Biochemist: The target is the 4-fold beta flower protein from the Burkholderia cepacia complex: MLALYQKNGAVYAWLDETSGRILDLRGKNLAFVDGDSVYGWNGRHIGWWQDGHIRDQNGAVAMFTDAASNLGVVAPVKAVRPVQPIKSIAPIRPVKSVKPIRPVRQLSWAAKMPF

The starting antibody Fv, numbered sequentially along each chain, is: VH: QVQLVQSGAEVKKPGSSVKVSCKASGYTFNDLVFNWVRQAPGQGLEWIGQIIVGYDTINYNAKFQGRVTITVDKSTTTAYMELSSLRSEDTAVYFCAGMELDTRDAGREYWGQGTTVTVSS VL: DIQMTQSPSSLSASVGDRVTITCKASQDIKDELAWYQQKPGKAPKFLIYYADILGWGVPDRFSGSGSGTDFTLTISSLQPEDFATYFCQQLKSSPWTFGQGTKLEIK

The two are predicted to dock like this:
Amino acid sequence: MLALYQKNGAVYAWLDETSGRILDLRGKNLAFVDGDSVYGWNGRHIGWWQDGHIRDQNGAVAMFTDAASNLGVVAPVKAVRPVQPIKSIAPIRPVKSVKPIRPVRQLSWAAKMPF
Amino acid sequence: QVQLVQSGAEVKKPGSSVKVSCKASGYTFNDLVFNWVRQAPGQGLEWIGQIIVGYDTINYNAKFQGRVTITVDKSTTTAYMELSSLRSEDTAVYFCAGMELDTRDAGREYWGQGTTVTVSS
Amino acid sequence: DIQMTQSPSSLSASVGDRVTITCKASQDIKDELAWYQQKPGKAPKFLIYYADILGWGVPDRFSGSGSGTDFTLTISSLQPEDFATYFCQQLKSSPWTFGQGTKLEIK
Repeated sequence: MLALYQKNGAVYAWLDETSGRILDLRGKNLAFVDGDSVYGWNGRHIGWWQDGHIRDQNGAVAMFTDAASNLGVVAPVKAVRPVQPIKSIAPIRPVKSVKPIRPVRQLSWAAKMPF
Repeated sequence: QVQLVQSGAEVKKPGSSVKVSCKASGYTFNDLVFNWVRQAPGQGLEWIGQIIVGYDTINYNAKFQGRVTITVDKSTTTAYMELSSLRSEDTAVYFCAGMELDTRDAGREYWGQGTTVTVSS
Repeated sequence: DIQMTQSPSSLSASVGDRVTITCKASQDIKDELAWYQQKPGKAPKFLIYYADILGWGVPDRFSGSGSGTDFTLTISSLQPEDFATYFCQQLKSSPWTFGQGTKLEIK
């Protein structure tokens, strides 16, 4: 799984590239990626996946992987990665909300995590 | 383990309403997603809607929007589906199905036994 | 709405046969497809989700494949308990539509 680093450089979550799921540090389901979009497990659109990173609904950077590009912010020094958790089983995704209009990218960090 | 038990069969007149219950027994009700599905006699399956209990999020098939209300009672761990303005074509077996969002049990879906609703004049 | 078309509508086969049932979506659903088995008078049973992942307790003689618009359920060696009606369902977008069903009968 890929580490999702937050503004302070700590790992916030894990991206399971096989299922598109975003898992917390204990292996519980937080969100999922479908194409260019990030959804909560209530089916609501909560963010955008692009260029190896996640942006919030304002277009600000929430978190990034080692493969990230085009952040437009200064990336932090990355903390030591925690041990990857045992994954929870992939549930059936809920009905997904209609995608909003993609926001213009901001040159800023998100004020709060979208999940 | 989660078990889903539905209310008993109903015979209804056209224009009336029916409310089908689906009682979950198990200890993670807030982790459940309920889906309601119906099957007319000799026909295929039709999805009615879903409720995501922990998020209080409800999604309806647009075909039923305006006639269906899906609710939960967290204190009794029961999901409900109410269908109003009944017509003969609403005669079907109504099923609830549930899945836990945060589980280590692979892809486990629980089904109620079905509730037969007959609409006749 | 996404239309799901199953083929064949019915199928006769013998115990031990390899059976293939297909499902075609009217638009790209990626891997968001489930398969169900239903016996008369019973609730559907969840077989496969995400096109190829076996549900809990499903025998490994069942397998799913496909992506995009074309999907296949395969039973590698039919058992007596496999004679039932099979449905596919797309889980990509609301409304979550089912195929019309494929009735698998004993020959």

Structural biologist: All the structures and binding outcomes here are computed predictions, not measurements.

Biochemist: What does VL S94H do?

Structural biologist: Predicted affinity decreases sharply, so the starting design remains the baseline. This CDR-L3 serine only grazes target V95. Histidine may be too bulky there, but the mutant has no reliable pose in which to check that.

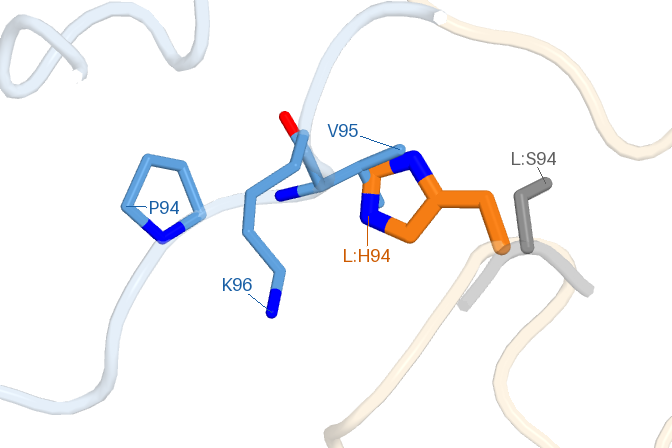
VL S94H is overlaid on the baseline pose near target P94, V95 and K96, with the old side chain gray, the new one orange and the target blue. Throughout, dashed lines are the polar contacts of just the one model drawn; only those that persist from model to model count as bonds in the text.

Biochemist: And VH Y55L, in CDR-H2?

Structural biologist: That mutant is far inferior by the score and is dropped. The tyrosine rests against target W41 and N42, whereas with leucine the complex cannot be placed with confidence. A flat aromatic ring probably suits the tryptophan and the neighbouring amide better than a branched side chain does.

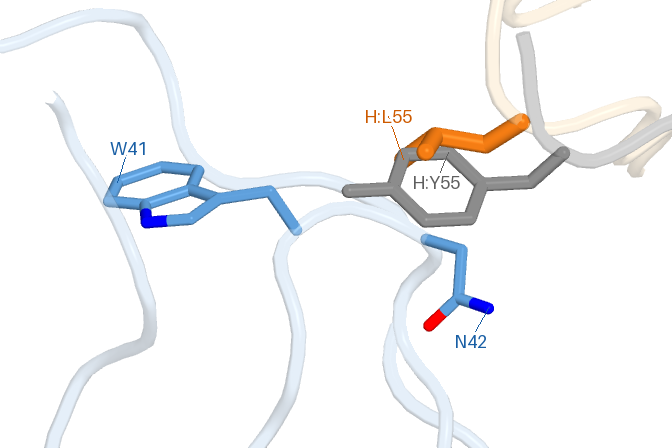
VH Y55L is shown beside target W41 and N42.

Biochemist: How does VH I52V/D102Q fare?

Structural biologist: The modelled interface improves, making this the baseline. In CDR-H2, the smaller valine keeps target N42 but loses target P94. VH Q50 now meets that proline, and VH T57 gains packing and a hydrogen bond with target N42. In CDR-H3, glutamine retains aspartate's hydrogen bond to the target N29 backbone and adds packing against target K28 and N29. Either mutation, or both, could be responsible.

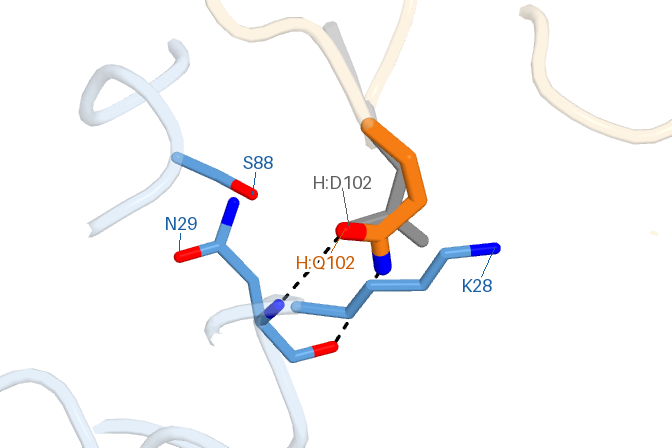
VH D102Q is shown with target K28, N29 and S88.

Biochemist: What about VH Q102E/T103S?

Structural biologist: Predicted affinity decreases, and the baseline stands. Glutamate loses glutamine's packing and hydrogen bond, merely brushing target K28, N29 and S88. The bond from VH T57 to target N42 also goes. Serine preserves threonine's backbone-to-backbone hydrogen bond with target I89, so the contacts cast suspicion on glutamate without isolating it.

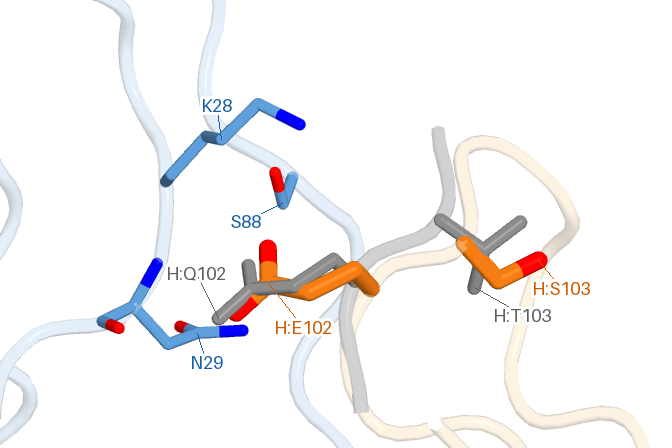
VH Q102E/T103S appears alongside target K28, N29 and S88.

Biochemist: And VH T103S alone?

Structural biologist: It is superior by the score and is carried forward. The main-chain bond to target I89 is unchanged, so the contacts don't explain the gain. The result does implicate glutamate in the previous mutant's decline.

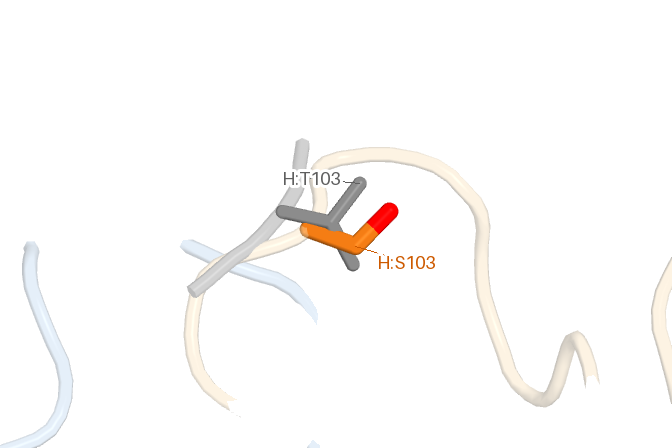
VH T103S is shown with no target residue near enough to draw.

Biochemist: What happens with VH Q50F/D105V?

Structural biologist: The modelled interface deteriorates severely, and neither mutation is kept. VH Q50, in CDR-H2, lies against target P94 and V95 and hydrogen-bonds to the latter's backbone, while VH D105, in CDR-H3, hardly reaches target I89. Phenylalanine's side chain cannot supply that bond. This is a plausible cause, but the mutations come together and yield no trustworthy pose.

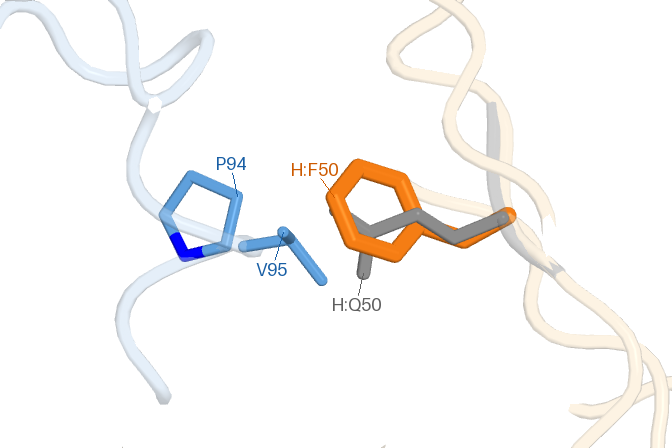
VH Q50F is overlaid on the baseline pose beside target P94 and V95.

Biochemist: What if VH Q102D restores the original aspartate?

Structural biologist: Predicted affinity decreases steeply, so glutamine stays. Aspartate still bonds to the target N29 backbone and even adds a hydrogen bond to that residue, but the packing against target K28 and N29 disappears. VH T57 also loses its bond to target N42, and VH M99 its contact with target P91. Since glutamate fares poorly too, this site seems to prefer a neutral amide to an acid, despite the nearby target lysine.

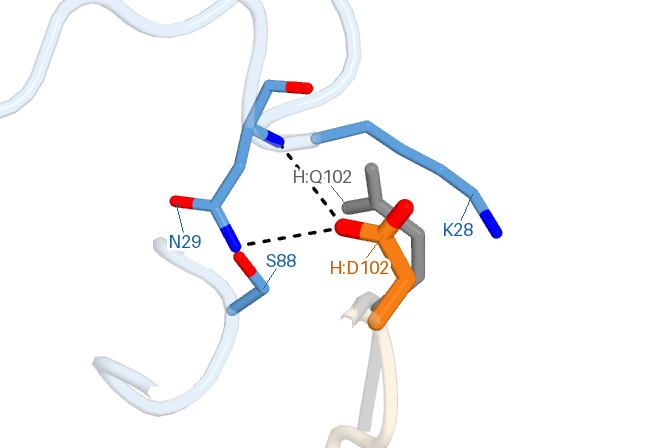
VH Q102D is drawn with target K28, N29 and S88.

Biochemist: How about VH L101F, next door in CDR-H3?

Structural biologist: By the score it is far inferior, and leucine is retained. Both residues sit against target W41 and P91 and hydrogen-bond through their backbone to target N29. The ring may fit less comfortably, but the contacts themselves offer no explanation.

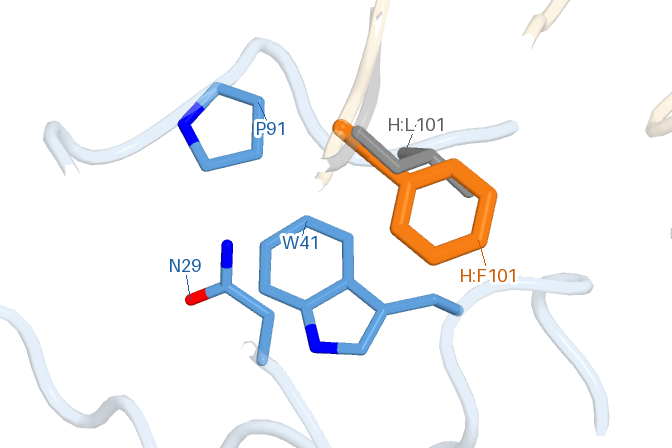
VH L101F is shown among target N29, W41 and P91.

Biochemist: And VH L101I/R104E?

Structural biologist: The modelled interface deteriorates, leaving the baseline as it is. Isoleucine keeps the contacts with target N29 and W41 but loses target P91. The arginine, also in CDR-H3, leans on target I86 and hydrogen-bonds to the backbone of target I86 and K87, whereas glutamate only skims target I89. VH Y55 also parts from target W41, and VH T57 loses its bond to target N42. Altered branching and charge reversal could each contribute.

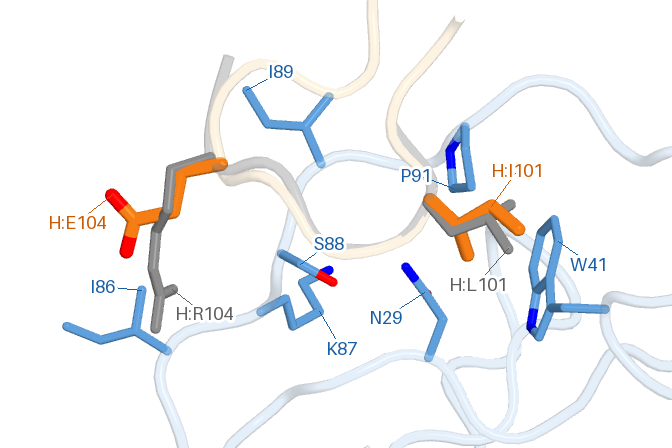
VH L101I/R104E is shown with target N29, W41, I86, K87, S88, I89 and P91.

Biochemist: What does VH M99Y do?

Structural biologist: Predicted affinity increases, and this mutant becomes the baseline. The CDR-H3 methionine contacts target P91 and I92. Tyrosine packs against that isoleucine and adds a hydrogen bond to its backbone. VH V52 gains contact with target P94, although VL Y50 gives up its packing and backbone bond with target R93. Tyrosine may suit this loop because it offers both a nonpolar ring and a hydroxyl for exposed backbone.

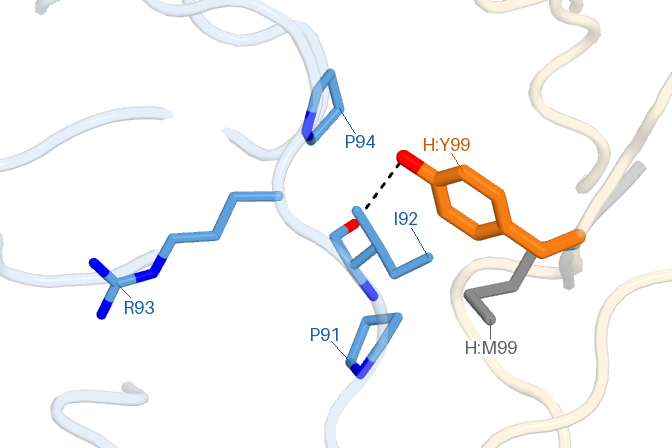
VH M99Y appears beside target P91, I92, R93 and P94.

Biochemist: What about VH N59G, in CDR-H2?

Structural biologist: The modelled interface deteriorates greatly, so asparagine stays. It hydrogen-bonds to target R44 and rests against target V95, while glycine leaves only a faint touch on that valine. VH V52 and Y55 lose their packing with target P94 and W41 respectively, and VH T57 its bond to target N42. A new salt bridge from VL E32 to target R93 apparently cannot compensate. Glycine's flexibility may unsettle the whole loop.

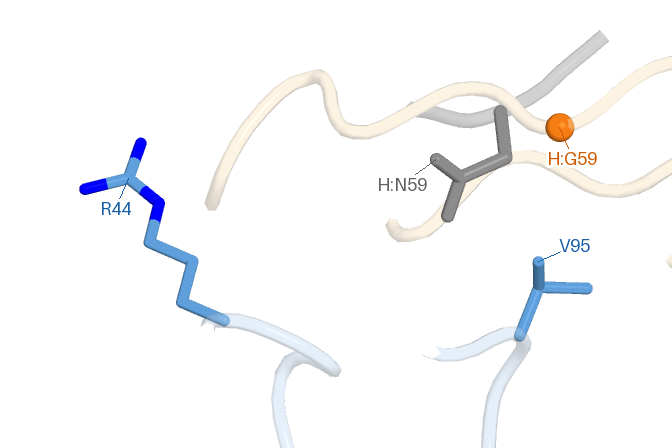
VH N59G is drawn with target R44 and V95.

Biochemist: How does VH R104F fare?

Structural biologist: It is superior by the score and joins the baseline. By this stage the arginine has no consistent contact with the target. Phenylalanine settles against target G27, K28, I86, K87 and S88, suggesting that a rigid ring can span these two loop segments better than a flexible, charged chain. VL L91 and W96 also gain packing with target I92, and VL S94 with target V95. In exchange, VH A106 leaves target I89, and VL Y49 loses its bond to the target A90 backbone.

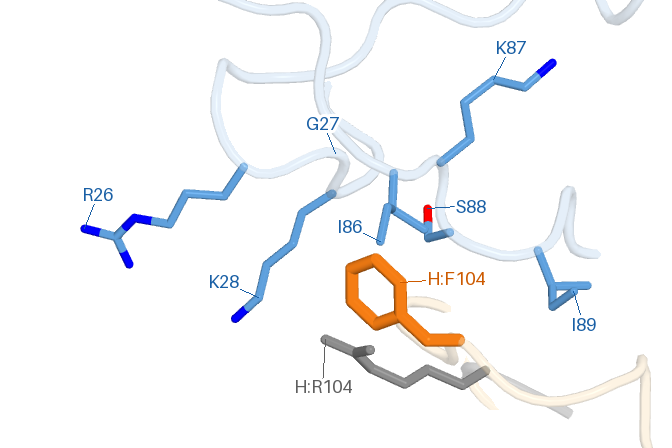
VH R104F is shown with target R26, G27, K28, I86, K87, S88 and I89.

Biochemist: And VH Y99S/Q102E?

Structural biologist: There is a large decrease in predicted affinity, and the pair is discarded. In this baseline the tyrosine covers target P91 and I92 and bonds to the latter's backbone, but serine scarcely reaches that isoleucine. Glutamate trades glutamine's hold on target K28 and N29 for a glancing contact with the lysine. CDR-H2 also loses contacts with target W41, N42 and P94. New packing from VH A106 and E109 and a salt bridge from VL E32 to target R93 do not appear to offset this. Both mutations may share the blame.

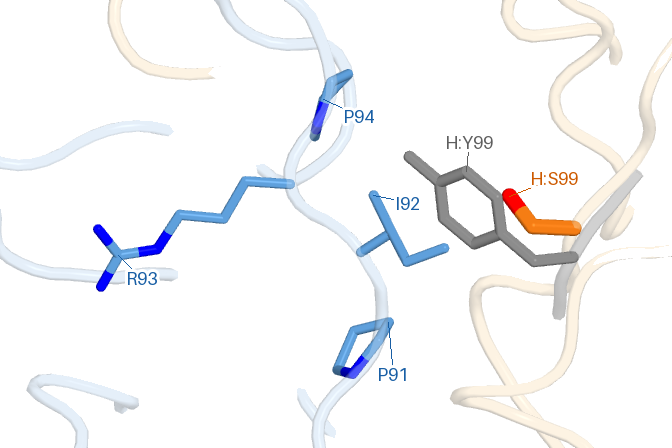
VH Y99S is shown beside target P91, I92, R93 and P94.

Biochemist: What happens with VH L101P/VL Y49S?

Structural biologist: That mutant is far inferior by the score and is not kept. In the baseline, the leucine contacts target W41 and P91 and bonds through its backbone to target N29, while the framework tyrosine lies against target I92. Proline constrains the backbone and lacks an amide hydrogen, and serine removes a broad packing surface. Either could matter, but there is no dependable pose to inspect.

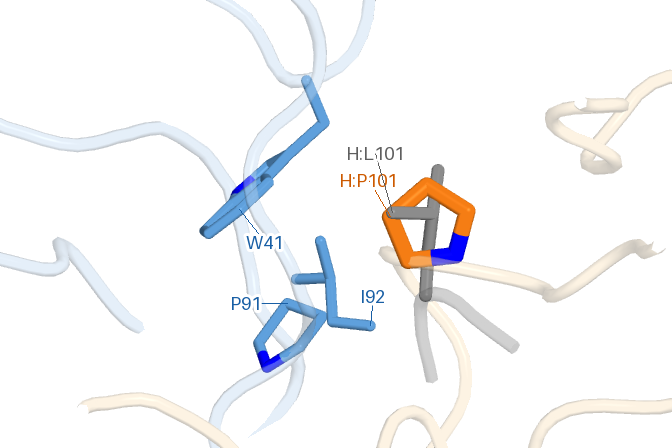
VH L101P is drawn with target W41, P91 and I92.

Biochemist: Which design is best overall?

Structural biologist: The one carrying VH I52V/M99Y/D102Q/T103S/R104F, with VL unchanged. It is far superior to the start by the score, and its interface is confidently predicted. Its sequence is: VH: QVQLVQSGAEVKKPGSSVKVSCKASGYTFNDLVFNWVRQAPGQGLEWIGQIVVGYDTINYNAKFQGRVTITVDKSTTTAYMELSSLRSEDTAVYFCAGYELQSFDAGREYWGQGTTVTVSS VL: DIQMTQSPSSLSASVGDRVTITCKASQDIKDELAWYQQKPGKAPKFLIYYADILGWGVPDRFSGSGSGTDFTLTISSLQPEDFATYFCQQLKSSPWTFGQGTKLEIK

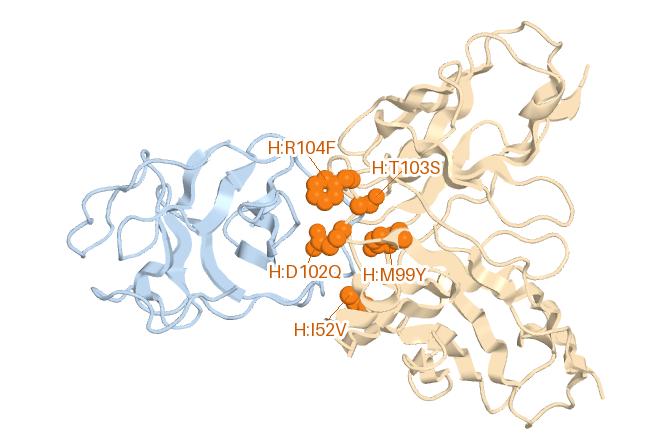
The whole final complex shows the target in pale blue, the binder in pale orange and the side chains that differ from the start as orange spheres.

Biochemist: So what does this target want from a binder?

Structural biologist: The predictions favor packing along its loops, combined with hydrogen bonds to their backbone. In CDR-H3, that means tyrosine at VH 99 for target P91 and I92, leucine at VH 101 for target W41 and P91, and neutral glutamine at VH 102 for target K28 and N29. Serine is preferred to threonine at VH 103, and a phenyl ring at VH 104 spans the loops around target K28 and I86.

In CDR-H2, they favor an aromatic at VH 55 and hydrogen-bonding amides at VH 50 and 59, though the evidence for VH 50 comes from paired mutations. VL F46, Y49, L91 and W96 provide a hydrophobic surround for target I92. VL K30 and K92 form salt bridges with target D34, and VL E32 with target K96, but no mutant tests their value.

The predictions argue against acids at VH 102, replacing the leucine at VH 101, removing the ring at VH 55 or the side chain at VH 59, and putting histidine at VL 94.